Substitutions in a minibinder against a bacterial protein tyrosine phosphatase

The target was a bacterial protein tyrosine phosphatase.

Target sequence: MKNLSFLVICTGNSCRSQMAEAYLRHFAKIHNLKASIFSAGIEAHGVNPKVIDTLSDDNIDISKHTSNTIDEYIKHDISHIITVCDHANENCPIFPKKTIKTHQNFYDPTKATGSEHEINEAFKKTRIQIKKFCENYINQFI

Starting binder: SPPPMSAEDYRLFLRLLERRQQNNGPNPDDDDPDDAEFYALYRLYRAYLRQQQRQRRRRRRRQQG

In silico complex, binder last:
């Protein structure tokens, strides 16, 4: 497969798919992997500010990221689809061209309750899990 | 709201979709005259899926009270 393009999908393209897009792009750059990397949601809810802060703690800048629906990418030549929540896995449309799909559910830290510290720890925990997944995922292509 | 997808349109959509995914159709890099028809049907397919998602969420909310 010569042209690698990845689309990460979650419910709102606000948290988990934003983290995954960022880390897939990060590891692809580290390994000099030629790939286009995008994220989208079943809906578009805007990028969650805590995600920006949480990624900044790991020196990842997504200040220019946008939140988009899957419809933005239907005409793109997407080779691989990654769903990162169960809702996205259940509601992902069939794409026009054949794709290779992978699914891994991650906890939605926007549902976390408690003190500000406990909420920030939930975002950090999800970020770390997604970072590890993305590292392992990109390693399949190097 | 978008019109419902007719059964005839859905069958045509599925046929065109299967052809595109099998790589037996036109060269992927070529402008295919059927692309406009396919993507028009694809928009109806996407609207249909969104309607189904909304109906599933309404059923879940009623069951949960």
């Amino acid at each position: 497969m010569k042209n690698l393009s990845f689309l990460v999908i979650c419910t709102g393209n606000s948290c988990r798919s934003q983290m995954a897009e960022a880390y897939l792009r990060h590891f692809a750059k580290i390994h000099n992997l030629k790939a286009s990397i995008f994220s989208a949601g079943i809906e578009a809810h805007g990028v969650n500010p805590k995600v920006i802060d949480t990624l900044s703690d790991d020196n990842i800048d997504i200040s220019k990221h946008t939140s988009n629906t899957i419809d933005e990418y239907i005409k793109h030549d997407i080779s691989h689809i990654i769903t990162v929540c169960d809702h996205a896995n259940e509601n992902c449309p069939i794409f026009p061209k054949k794709t290779i799909k992978t699914h891994q559910n991650f906890y939605d830290p926007t549902k976390a309750t408690g003190s500000e510290h406990e909420i920030n720890e939930a975002f950090k925990k999800t970020r770390i899990q997604i970072k590890k997944f993305c590292e392992n995922y990109i390693n399949q292509f190097i | 709201s978008p019109p419902p997808m007719s059964a005839e349109d859905y069958r045509l959509f599925l046929r065109l979709l299967e052809r595109r995914q099998q790589n037996n159709g036109p060269n992927p890099d070529d402008d295919d005259p059927d692309d406009a028809e396919f993507y028009a049907l694809y928009r109806l397919y996407r609207a249909y899926l969104r309607q189904q998602q909304r109906q599933r969420r309404r059923r879940r909310r009623r069951q949960q009270g």

All structures and effects on binding described here were computed, and none has been tested by experiment.

The first design, Y39W/Q53Y, was expected to strengthen the complex and became the current lead. Both positions lay in the binder's second helix. W39 kept the old contacts with target K75 and P96 and added I74. Y53 gave up the glutamine's hydrogen bond to target H87 but stayed against H87 and N91, reached I42 and E43, and hydrogen bonded to E43. The larger rings probably covered more surface, though neither substitution was tried alone.

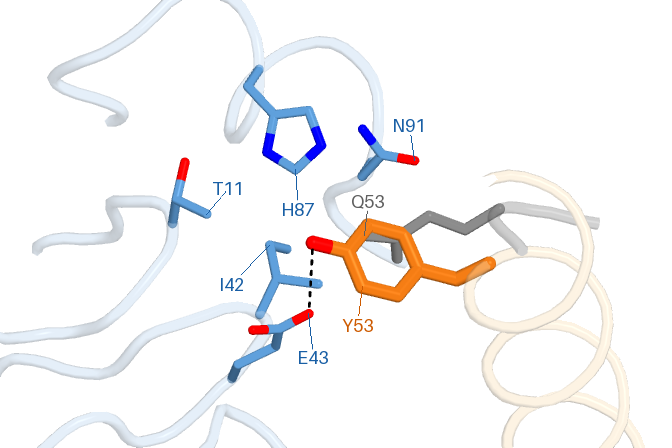
Q53Y near target I42, E43, H87 and N91, with the old side chain gray, the new one orange and target residues blue. Only one of the repeated predictions is pictured each time, with dashes for its possible hydrogen bonds; the text counts only contacts that most of the models share.

For Q21W/P26Q/Y42V/R56L, the prediction was much weaker binding, and the current lead stayed. The variant could not be placed reliably, so only the old contacts offered clues. Binder Y42 had rested on target I74 and P96 and hydrogen bonded to the I94 backbone, which a short valine could hardly reproduce. Binder Q21 and R56 had also made hydrogen bonds, so the blame could not be assigned.

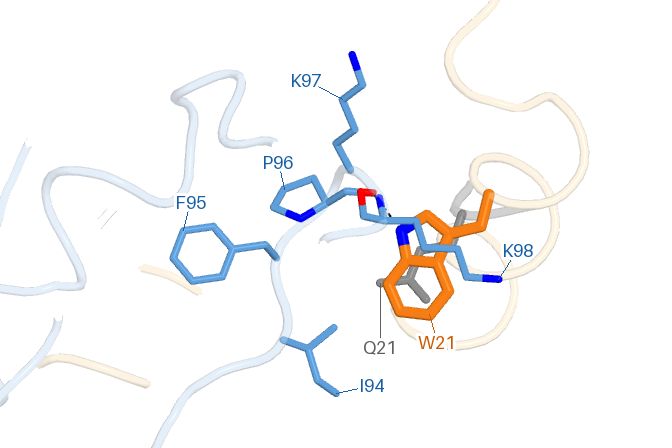
Q21W beside target F95, K97 and K98.

The Y42F/R46T/L49Q/R56M variant showed far poorer predicted binding and was dropped. No dependable complex emerged. Phenylalanine lacked the hydroxyl for the bond to target I94, and threonine lacked the charge for the salt bridge to target D71. Packing on target P93 and the bond to target N91 were also at risk from the other two substitutions.

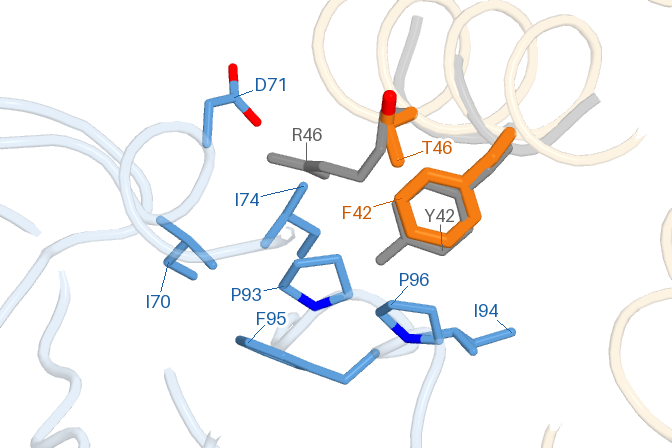
Y42F and R46T with target D71, I74, P93, I94 and P96.

With Y53F, the target was predicted to be held about equally tightly, so the current lead kept Y53. Phenylalanine lost the hydrogen bond to target E43 but preserved the packing and added target T11. This suggested that the ring mattered more than the hydroxyl here.

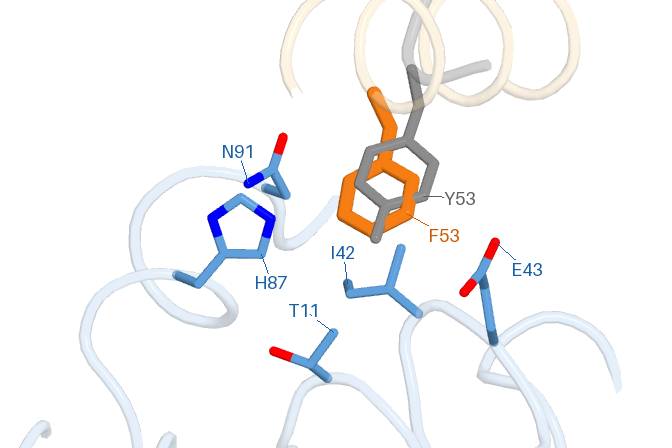
Y53F among target T11, I42, E43, H87 and N91.

Y45E was expected to weaken the complex and was not kept. In the second helix, Y45 had lain against target P93 and hydrogen bonded to the backbone of target I94. Glutamate made no lasting contact, and binder L49 lost its hold on P93 too. A charged side chain was probably a poor match for this nonpolar stretch.

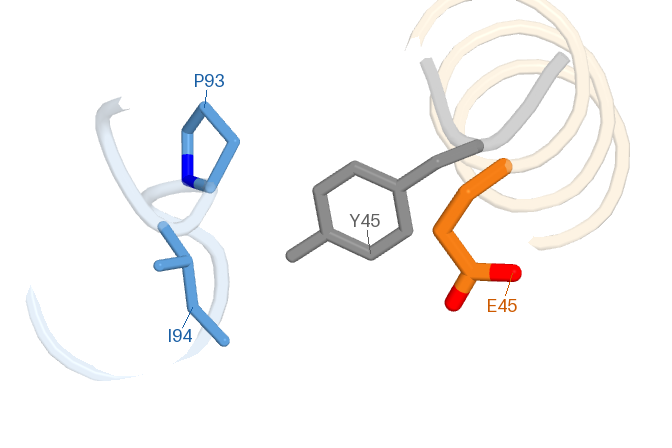
Y45E next to target P93 and I94.

According to the prediction, Q21Y would make binding stronger, and it entered the current lead. In the first helix, tyrosine made the same contacts as glutamine: a hydrogen bond to the target F95 backbone and packing against target K97 and K98. Nearby, binder R20 switched from packing on target P96 to bonding with its backbone. The ring may have fitted better along the lysines' hydrocarbon stems.

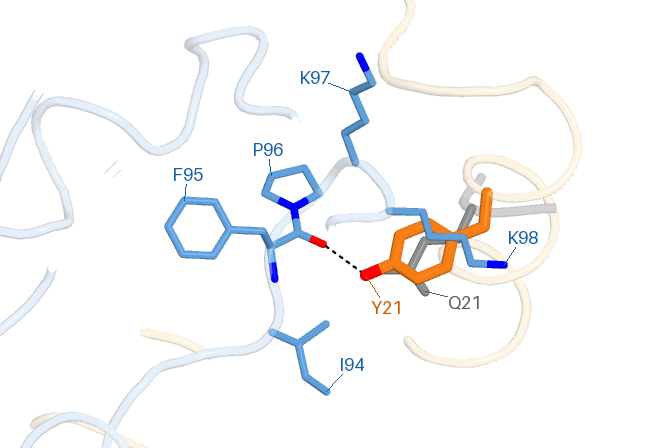
Q21Y with target F95, P96, K97 and K98.

The Y10E/R20M/Y21I/W39Q variant showed much poorer modeled binding and was discarded. It had no trustworthy bound position. Binder Y10 had only grazed target I94, but R20 and Y21 had bonded to the target backbone, and W39 had covered target I74, K75 and P96. Removing these supports together plausibly caused the drop.

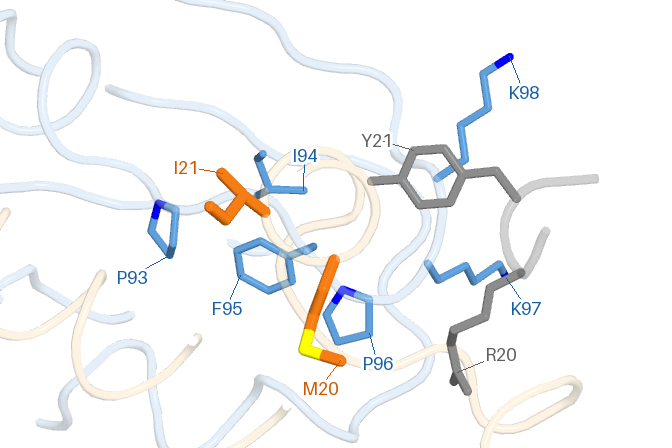
Y21I and R20M, overlaid on the earlier design's pose, with target P93 through K98.

Had A40R/R46Y been adopted, the predicted grip on the target would have been about the same, so the current lead stood. Binder position 40 made no stable contact with either side chain. Y46 replaced the salt bridge to target D71 with a hydrogen bond and packed against target D71, I74 and P93. Meanwhile, binder L17 lost target P96 and binder W39 lost target I74, so gains and losses may have canceled.

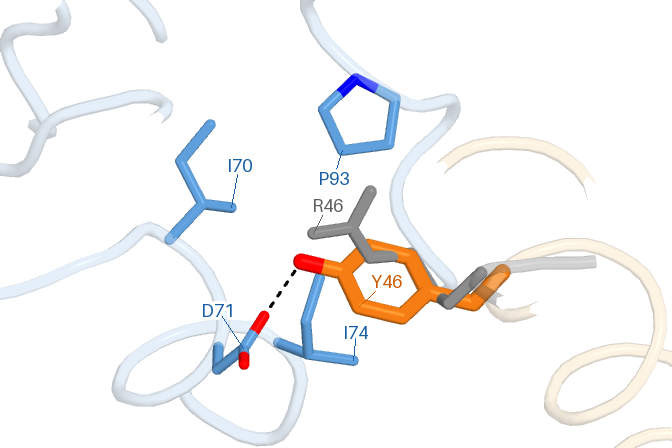
R46Y facing target D71, I74 and P93.

L14M/N24E/P26A/Y42A was expected to weaken the complex greatly and was rejected. Its binding geometry was uncertain. The first three positions had made little or no contact, which left Y42A as the likeliest cause, though it was not isolated. Alanine removed both the ring against target I74 and P96 and the hydroxyl near target I94.

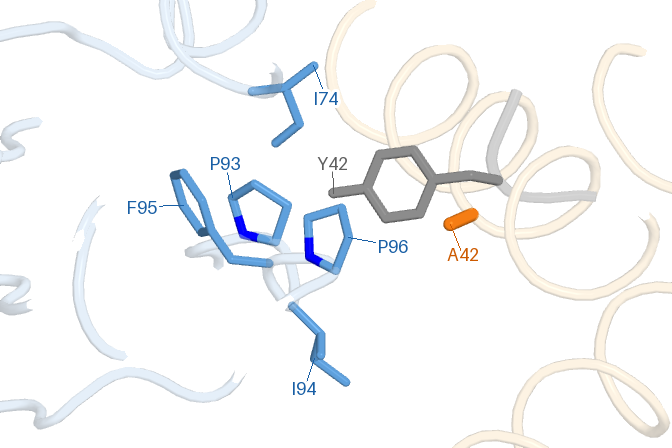
Y42A with target I74, I94 and P96.

The prediction for M5I/N27L/L49H/R57Q was stronger binding, making it the current lead. In the binder's connecting loop, L27 settled against target K75 and H76, where asparagine had made no steady contact. H49 retained leucine's packing on target P93 and added a hydrogen bond to the target N91 backbone. Binder position 5 remained out of contact. Together, the gains apparently outweighed losing the R57 salt bridge to target E43 and the binder R20 bond to target P96.

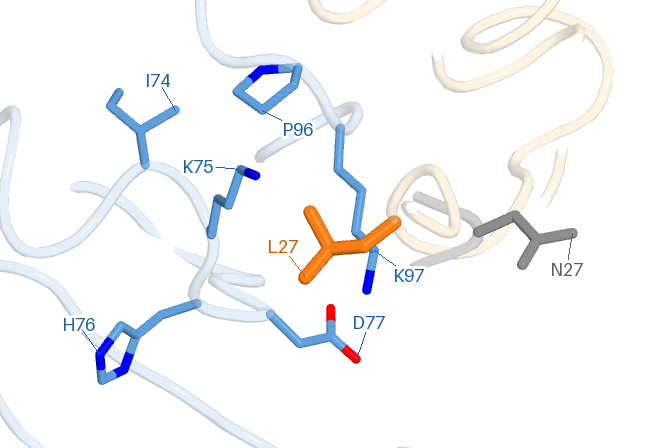
N27L near target K75, H76 and D77.

The L17V variant showed better predicted binding and was carried forward. This first-helix residue had touched target I94 and P96. Valine kept only I94, while binder P28 gained contact with P96, and binder R43 no longer sat near the like-charged target K75. The smaller side chain may have helped indirectly, by letting the binder's loop settle closer.

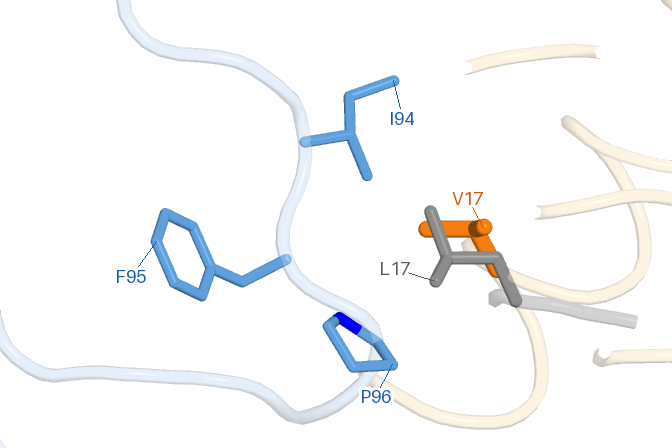
L17V beside target I94, F95 and P96.

With Y21M, the target was predicted to be held more weakly, so tyrosine stayed. Methionine still lay along target K97 and K98 but lost the hydrogen bond to the F95 backbone, and binder R60 lost its bond to target H87. Packing alone seemed insufficient at this position.

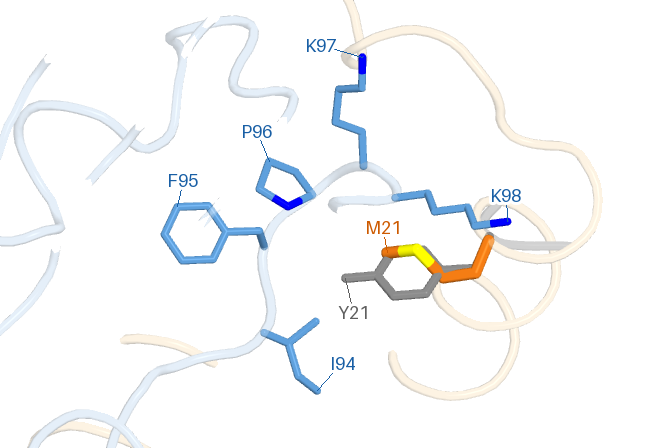
Y21M with target F95, K97 and K98.

Y45I was expected to weaken the complex severely and was set aside. Tyrosine had covered target P93 and I94 and bonded to the I94 backbone, whereas the isoleucine variant could not be positioned with confidence. Taken with Y45E, this suggested that the site needed tyrosine's reach, flat ring or hydroxyl, and that being hydrophobic was not enough.

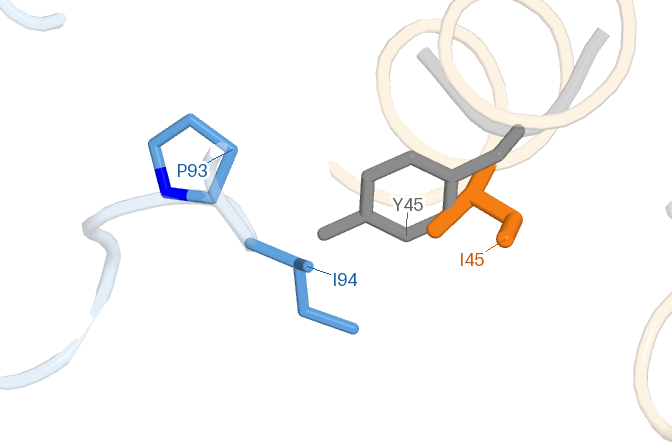
Y45I, overlaid on the earlier design's pose, with target P93 and I94.

As modeled, Y42P/H49D/R56Y/Q57L would make binding far weaker, and the current lead was retained. No reliable arrangement was found. Proline removed the Y42 side chain that had engaged target I74, I94 and P96, and, lacking a backbone NH, may have distorted the second helix. Binder H49 and R56, both bonded to target N91, were replaced too, so the cause remained unresolved.

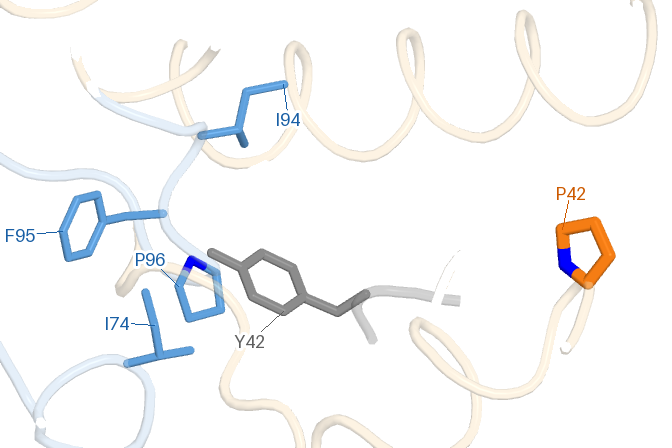
Y42P, overlaid on the earlier design's pose, with target I74, I94 and P96.

The Y21Q reversion showed poorer predicted binding and was not adopted. Glutamine kept the bond to target F95 and the contacts with K97 and K98, but binder L27 lost target H76 and D77. Since tyrosine beat both glutamine and methionine, position 21 seemed to favor a ring combined with a hydrogen-bonding group.

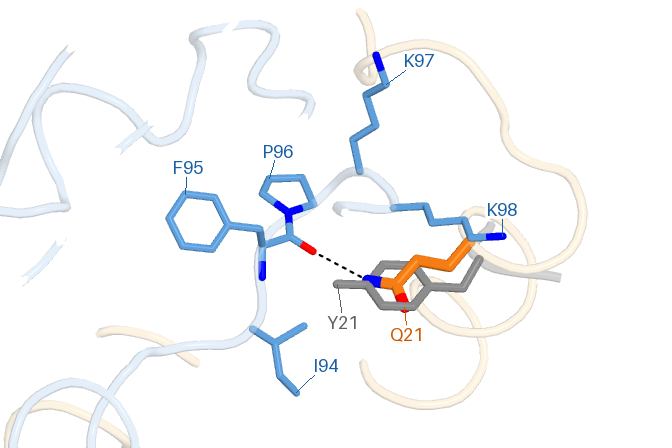
Y21Q alongside target F95, K97 and K98.

With Q57L in place, the target was expected to be held about as tightly, and the current lead was unchanged. Near the end of the second helix, glutamine had only brushed target H87, and leucine only brushed target E43 and H87. Binder R60 lost its bond to H87 at no evident cost, suggesting that this edge contributed little.

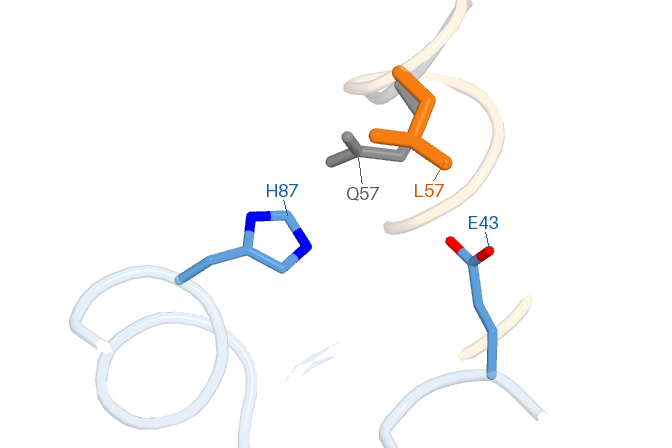
Q57L near target E43 and H87.

The best design overall carried M5I/L17V/Q21Y/N27L/Y39W/L49H/Q53Y/R57Q. It had a confidently modeled interface and was predicted to bind far better than the start.

Final binder: SPPPISAEDYRLFLRLVERRYQNNGPLPDDDDPDDAEFWALYRLYRAYHRQQYRQRQRRRRRQQG

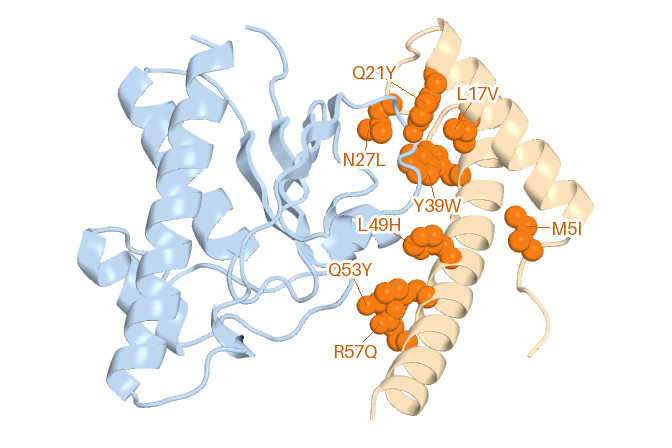
The whole final complex, with the target pale blue, the binder pale orange and side chains that differ from the start as orange spheres.

Overall, the predictions favored a binder that covered the target's P93 to K98 loop with aromatic rings while hydrogen bonding to its backbone. Binder Y21, Y42 and Y45 did this, with single substitutions supporting tyrosine at 21 and 45 and only combined ones at 42. The models also preferred valine to leucine at binder position 17, and accepted either tyrosine or phenylalanine at 53, against target I42, E43 and H87.

Binder W39 and L27 near target K75, and binder H49 at target N91, belonged to favorable combinations, though their separate effects were unknown. Binder R46 and R50 paired with target D71, with tyrosine apparently tolerated at 46, while 40 and 57 looked permissive. The predictions argued against glutamate or isoleucine at 45, methionine or glutamine at 21, and combinations that replaced Y42 or stripped several aromatic contacts at once.